# A minibinder against a BrnT family toxin

A valine sits among polar and charged neighbours on a helix of the target, a bacterial BrnT family toxin. The site runs from this helix across strands bearing several hydrophobic side chains, and the binder is a 64-residue protein with three helices. All structures and outcomes here come from a predictive model, not from measurement, and real binding may differ.

Target sequence: MKFEWDDLKARRNAAKHGVSFKIATYAFDDPHGIVIDDNEHSLYEIRQLLVADSIQGILTVSFTTRSQGQIIRIINARQATHNERRVYNENKGG

Starting design: SAIERYLKNEAKLREARELFEELKKQTSSDEELFEKVKSEEDPEIKQLLFRLFLEEFPGDDDDN

Co-folded model of the target and the binder:
């Protein structure tokens, strides 16, 4: 699995949310992660949200897939909301 | 992986969506709906119901 992103967007995301896209890549290794449709932002390409644990806690990562799923393009990353965290914990068993 | 699980669940997703809409009709708050979803016995259906819950109620960043 390979990752890409726009470097300017990553810088703005880190300034706004305190989450680096490099850290967000760890969320994709979480076997308990949850993928959700992002219908509000899927106007020109299909966008999805991953709610998953990382080395900095549970994140919500906006992404799209490219090259027949071989490349993950990270678009946004932030801390999970209260609802996202509690669903994640219930699905993990806890 | 989470992406692979997402892709594999199409038939179950339709079943879960029908149940989710029925549960929404039976409840008057997102907290009540959460508890109904939590009580689901089929773990695959429960996981999909929680996915649908987050799609509809992602949560606000405000608690004021």
């Amino acid at each position: 699995m390979k990752f890409e992103w726009d470097d300017l967007k990553a810088r703005r995301n880190a300034a706004k949310h305190g989450v680096s896209f490099k850290i967000a890549t760890y969320a994709f290794d979480d076997p308990h992660g949850i993928v959700i449709d992002d219908n509000e932002h899927s106007l020109y390409e299909i966008r999805q949200l991953l709610v998953a644990d990382s080395i900095q806690g549970i994140l919500t990562v906006s992404f799209t897939t490219r090259s027949q799923g071989q490349i993950i393009r990270i678009i946004n990353a932030r801390q999970a909301t209260h609802n996202e965290r509690r669903v994640y914990n219930e699905n993990k068993g806890g | 992986s989470a992406i692979e699980r997402y892709l594999k669940n199409e038939a179950k997703l339709r079943e879960a969506r029908e149940l989710f809409e029925e549960l929404k009709k039976q409840t008057s708050s997102d907290e009540e709906l959460f508890e109904k979803v939590k009580s689901e016995e089929d773990p695959e259906i429960k996981q999909l119901l929680f996915r649908l819950f987050l799609e509809e109620f992602p949560g606000d960043d405000d608690d004021n």

Each mutant is made from and compared with the template, the best design so far. Edits always refer to the binder.

## A2R, D30Y, F53L and L54F

On binder helix 3, F53 rests on that valine, target V87, while L54 lies against target I36, N83, E84 and V87. Binder A2 touches target G33, and binder D30 grazes target N83. The mutant ranks far worse. It has no reliable placement on the target. Crowding at binder position 54 is plausible, but no edit can be singled out.

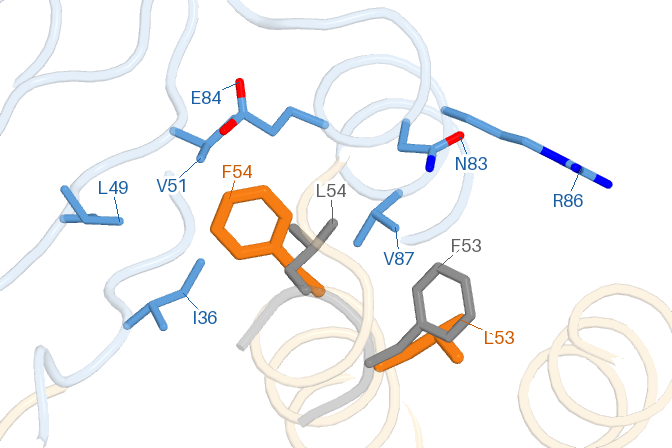
L54F and F53L near target I36, N83, E84 and V87, with old side chains gray, new ones orange and target residues blue. In every panel, a dashed line is a polar contact in that particular model; the text goes by what most predictions agree on, which may be fewer bonds.

## F53W

Binder F53, which contacts target V87, now changes alone. The edit is predicted to be advantageous, and the mutant becomes the template. Tryptophan keeps that contact and also reaches target N83, so its larger ring probably covers more of the target helix.

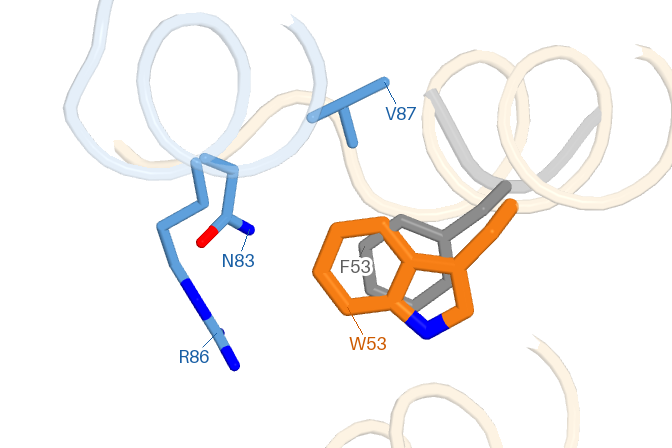
F53W beside target N83, R86 and V87.

## F34M, Q47T, F57Y and D60N

F34, on binder helix 2, lies against target R86 and E90. Binder Q47 and D60 brush target N91 and T81 respectively, and binder F57 makes a backbone hydrogen bond to target N83. Predicted affinity is lower. Threonine gains a hydrogen bond to target N91 and tyrosine keeps the backbone bond, but methionine only skims target R86 and V87, and asparagine finds no lasting partner. Lost aromatic packing may outweigh the new bond.

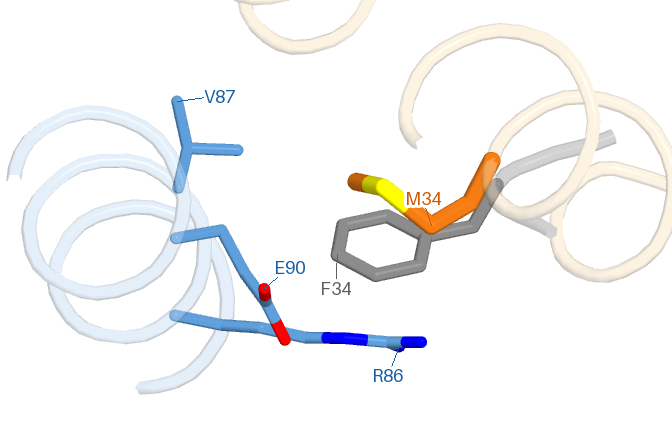
F34M with target R86, V87 and E90.

## F34D

Aspartate replaces the binder ring that covers target R86 and E90. This is predicted to be severely damaging. No dependable binding arrangement emerges. A short carboxylate probably forfeits the packing, and repulsion from target E90 may offset any attraction to the arginine.

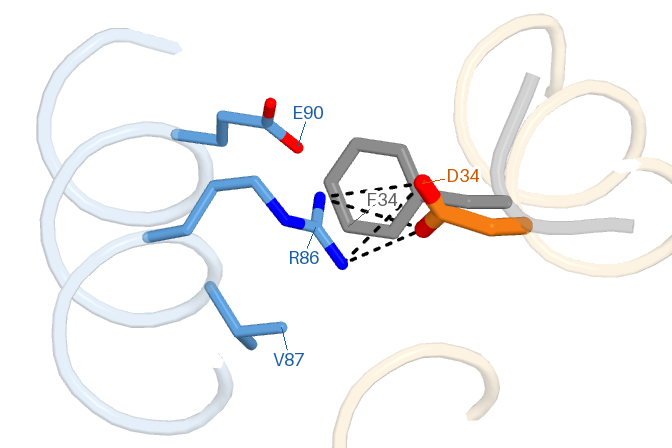
F34D with target R86, V87 and E90.

## F34Y, K38M, Q47R and L54E

Binder F34 contacts target R86 and E90, and binder K38 forms a salt bridge with the same glutamate. Binder Q47 grazes target N91, while binder L54 sits between target I36 and the helix carrying V87. The combination ranks far worse. The complex is too uncertain to assign contacts. Burying a charge at binder position 54 and removing the salt bridge are both possible causes.

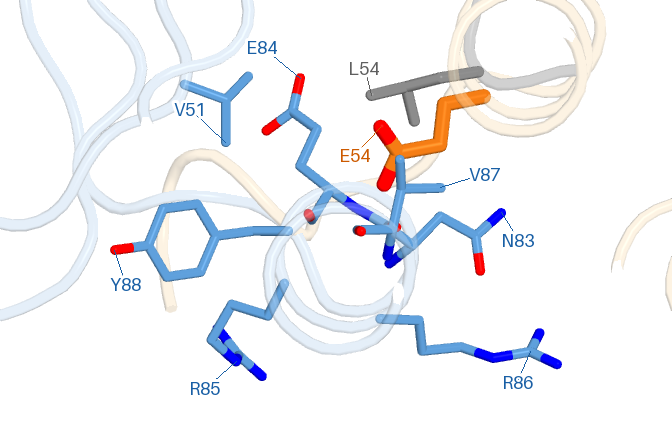
L54E, laid onto the template's pose, near target N83, E84, V87 and Y88.

## W53L

Binder W53 spans target N83 and V87. With leucine in its place, predicted affinity is much lower. The smaller residue has no stable target contact, and a new salt bridge from binder D63 to target K16 does not compensate. The order of tryptophan, then phenylalanine, then leucine suggests that this position needs reach and a broad surface.

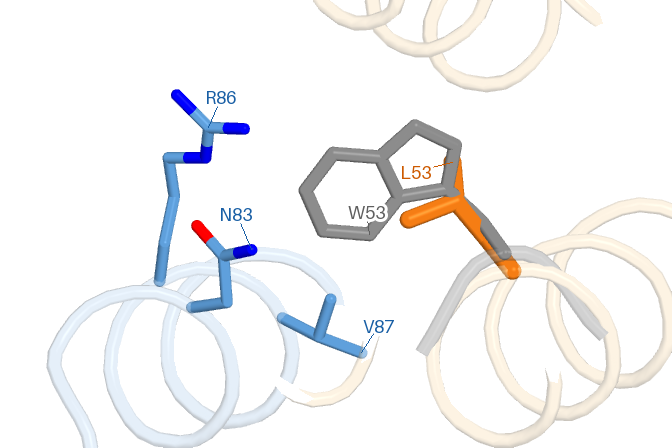
W53L beside target N83, R86 and V87.

## F34W

This edit enlarges the binder ring lying on target R86 and E90. The mutant ranks worse. Tryptophan keeps both partners and adds target V87, so the contacts do not explain the result. The bulkier ring may simply fit less comfortably.

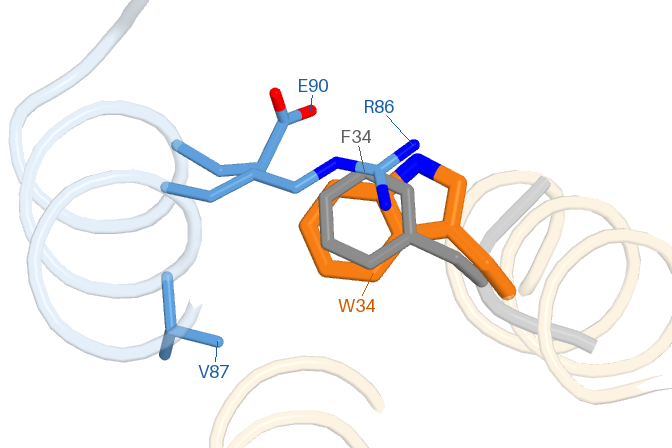
F34W with target R86, V87 and E90.

## K8R, L33V, E55L and F57E

Binder K8 and L33 have no lasting target contacts. Binder E55 rests on target I36 and hydrogen-bonds to the backbone of target D37, close to that residue's negative charge. Binder F57 has its backbone bond to target N83. Together the edits are predicted to be very damaging.

Leucine keeps the packing but loses the hydrogen bond, the new glutamate bonds to target N83, and the other edited residues stay unengaged. Binder P58 loses its backbone bond to target T81, while binder D62 pairs with target K16. The lost bonds may matter more than the relieved repulsion.

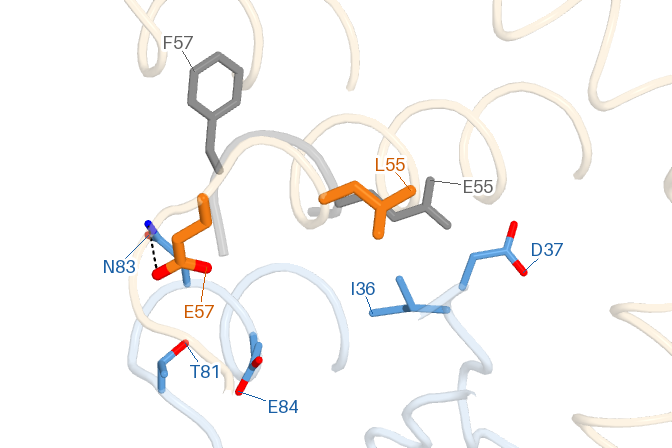
E55L and F57E near target I36, D37, T81 and N83.

## I3M

I3, on binder helix 1, nestles against target F28 and F63. Methionine is predicted to be tolerated, ranking about the same, and the template keeps isoleucine. The new side chain trades target F28 for V35 and retains F63, apparently an even exchange of hydrophobic contacts.

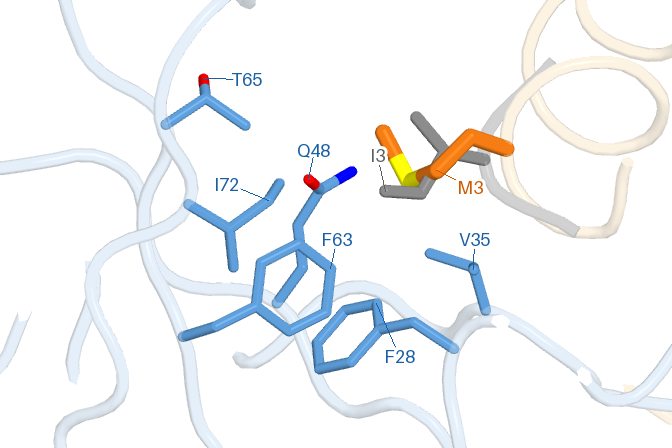
I3M among target F28, V35 and F63.

## Q47E

Q47, on binder helix 3, only just reaches target N91. The mutant ranks better and becomes the template. Glutamate packs against that asparagine and hydrogen-bonds to it, plausibly because a carboxylate is a strong acceptor for an amide. The gain comes despite binder E10 now lying near the like charge of target D37.

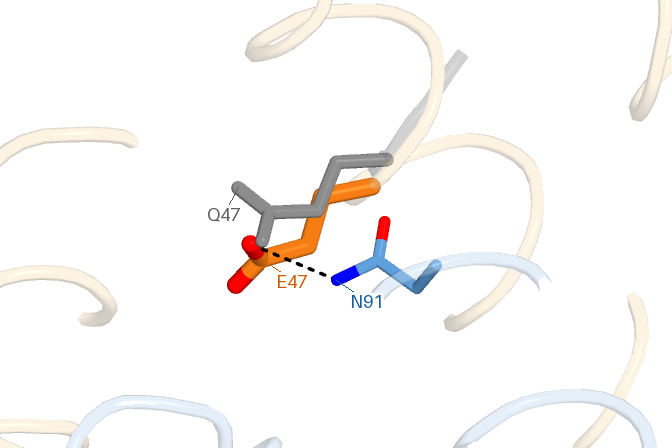
Q47E beside target N91.

## E31Q, F34L, F57Y and N64F

Binder E31 forms a salt bridge with target R86, and binder F34 now covers target R86, V87 and E90. Binder F57 has a backbone bond to target N83, while the binder's terminal N64 is unengaged. Predicted affinity is lower.

The new phenylalanine lies on target S62, N76 and R78, with a backbone bond to H41, and tyrosine preserves the bond to target N83. However, the salt bridge disappears, leucine reaches only target R86, and binder E47 leaves target N91. A new foothold for the tail seems not to repay these losses.

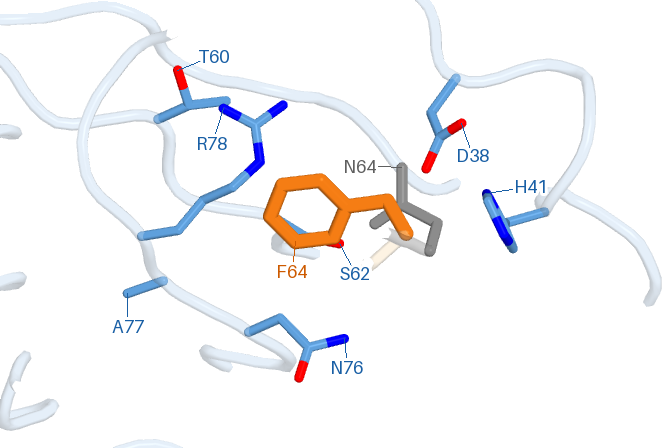
N64F near target H41, S62, N76 and R78.

## E47D

Binder E47, hydrogen-bonded to target N91, is shortened by one methylene group. The edit is predicted to be damaging. Aspartate scarcely meets the asparagine, and binder F50 also loses touch with it. Since the charge is unchanged, length is the likely difference.

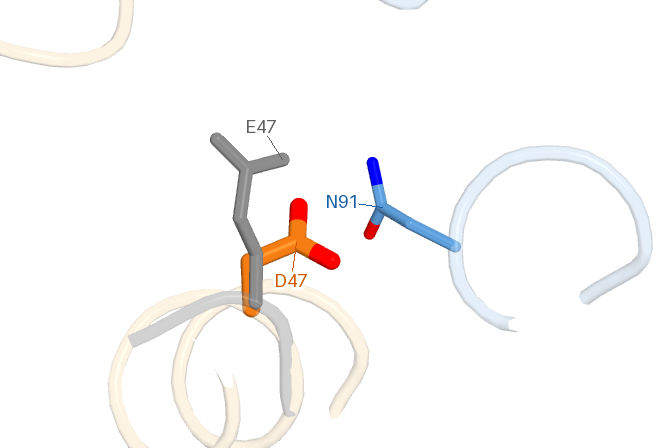
E47D beside target N91.

## L48V, F50L, P58G and G59K

On binder helix 3, L48 has no regular partner and F50 lies across target V87, E90 and N91. In the binder's tail, P58 makes a backbone bond to target T81 and G59 brushes target N83. This mutant ranks better, and all four edits enter the template.

Lysine forms a salt bridge with target E40, and leucine retains target E90 and N91. Valine stays unengaged, and the new glycine merely grazes target N83. Binder K46 takes over from K38 in the salt bridge to target E90, while binder F34 and Y6 lose packing against target E90 and Q48 respectively. The new charge pairs may explain the gain, though no edit is tested alone.

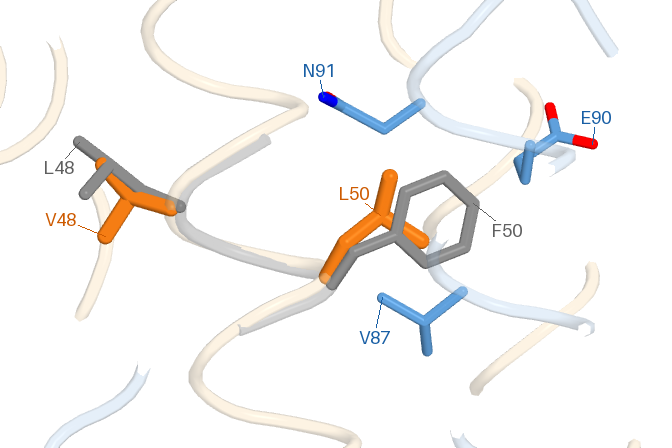
F50L and L48V with target V87, E90 and N91.

## D63N

D63, in the binder's tail, has no consistent target contact. Predicted affinity is essentially unchanged, and the template stands. Asparagine is equally unengaged, which fits the result, although binder D61 gains packing and a hydrogen bond at target N83.

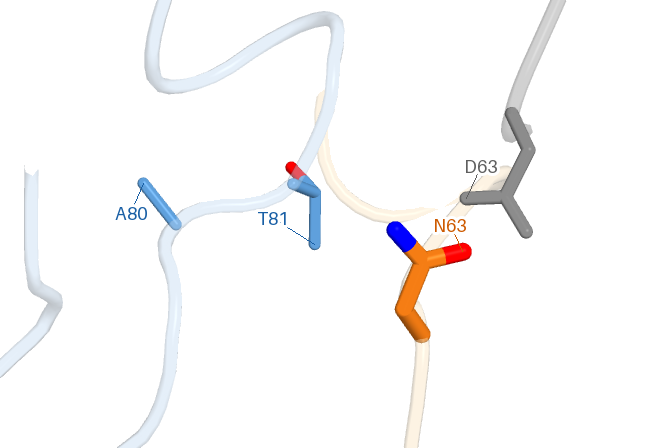
D63N near target A80 and T81, with the old binder laid onto the new pose.

## E55K

This edit reverses the charge of binder E55, which touches target I36 and bonds to the backbone of the acidic target D37. The mutant ranks worse. Lysine loses both interactions and hardly reaches the aspartate. Elsewhere, binder R51 gains contacts with target I34 and V35, and binder D60 nears the like charge of target E84. Accepting a backbone hydrogen bond, which a lysine side chain cannot do, probably counts for more here than opposite charges.

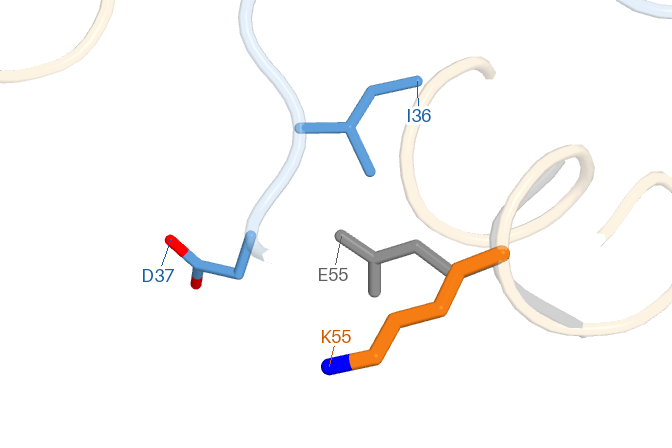
E55K beside target I36 and D37.

## W53Y, E55F, K59G and N64D

Binder W53 covers target N83 and V87, and binder E55 engages target I36 and D37. In the binder's tail, K59 pairs with target E40 and N64 skims target H82. Predicted affinity is far lower.

The binder shifts on the target. Tyrosine keeps the packing and hydrogen-bonds to target N83 and R86, phenylalanine lies on target I36 and N39, glycine makes a backbone bond to target E84, and aspartate has no firm partner. The bonds to target E40 and the D37 backbone are gone, and binder helix 1 loses packing on target F28, F63 and D37. Those losses probably outweigh the new contacts.

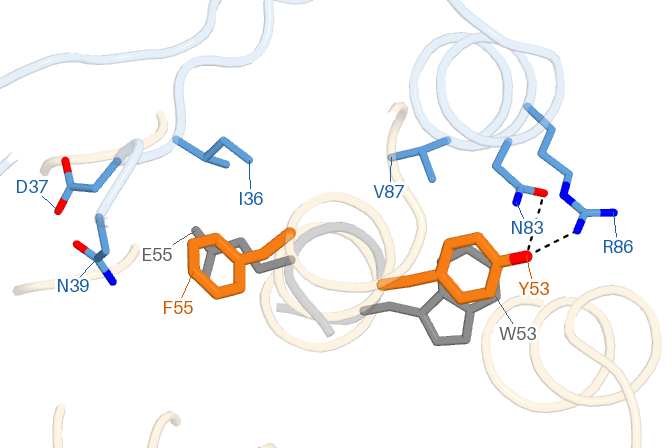
W53Y and E55F near target I36, D37, N39, N83, R86 and V87.

## F57N

In this template, binder F57 makes only glancing contact with target N83. The edit is predicted to be tolerated, with no clear gain, and is not carried forward. Asparagine makes a backbone bond to the same residue, and the ring appears dispensable.

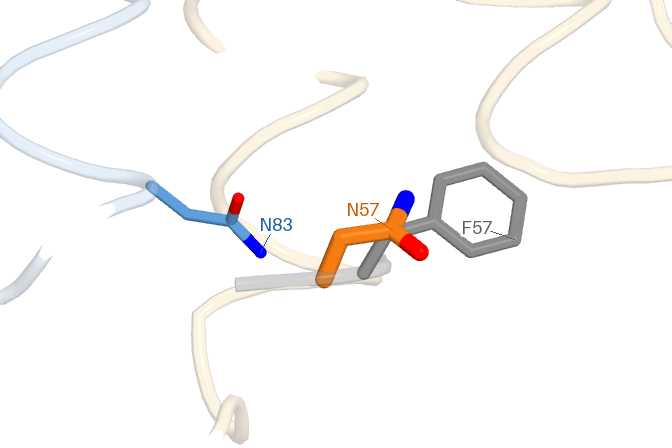
F57N beside target N83.

## The final design

The best design carries Q47E, L48V, F50L, F53W, P58G and G59K. It ranks far better than the start, and its interface is predicted with confidence.

Final sequence: SAIERYLKNEAKLREARELFEELKKQTSSDEELFEKVKSEEDPEIKEVLLRLWLEEFGKDDDDN

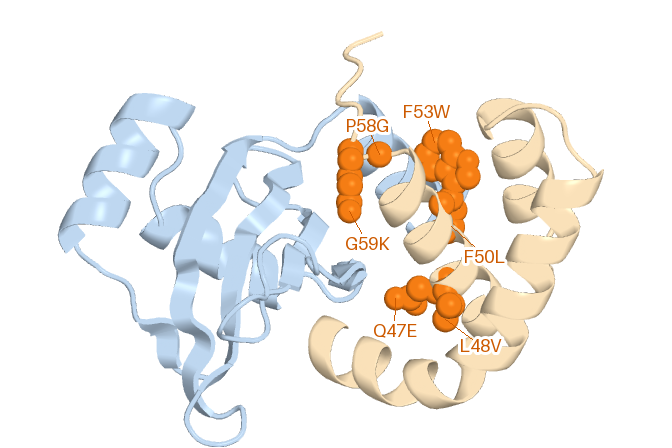
The final complex, with the target pale blue, the binder pale orange and side chains that differ from the start as orange spheres.

## What the target wants

Along the target helix, the predictions favor tryptophan at binder position 53, over target N83 and V87, phenylalanine at binder 34, against target R86, and glutamate at binder 47, long enough to reach target N91. Leucine at binder 54 links this helix to target I36, though it is only ever changed alongside other residues.

On the strands, the predictions favor glutamate at binder 55 for the backbone of target D37, and accept isoleucine or methionine at binder 3. Binder R5 and Y6 add hydrogen bonds nearby. Binder E31, K46 and K59 pair with target R86, E90 and E40 respectively, although their individual value is untested.

The binder edits to avoid, by these predictions, are leucine at 53, aspartate or tryptophan at 34, aspartate at 47 and lysine at 55. Added tail contacts do not appear to make up for contacts lost from the helices.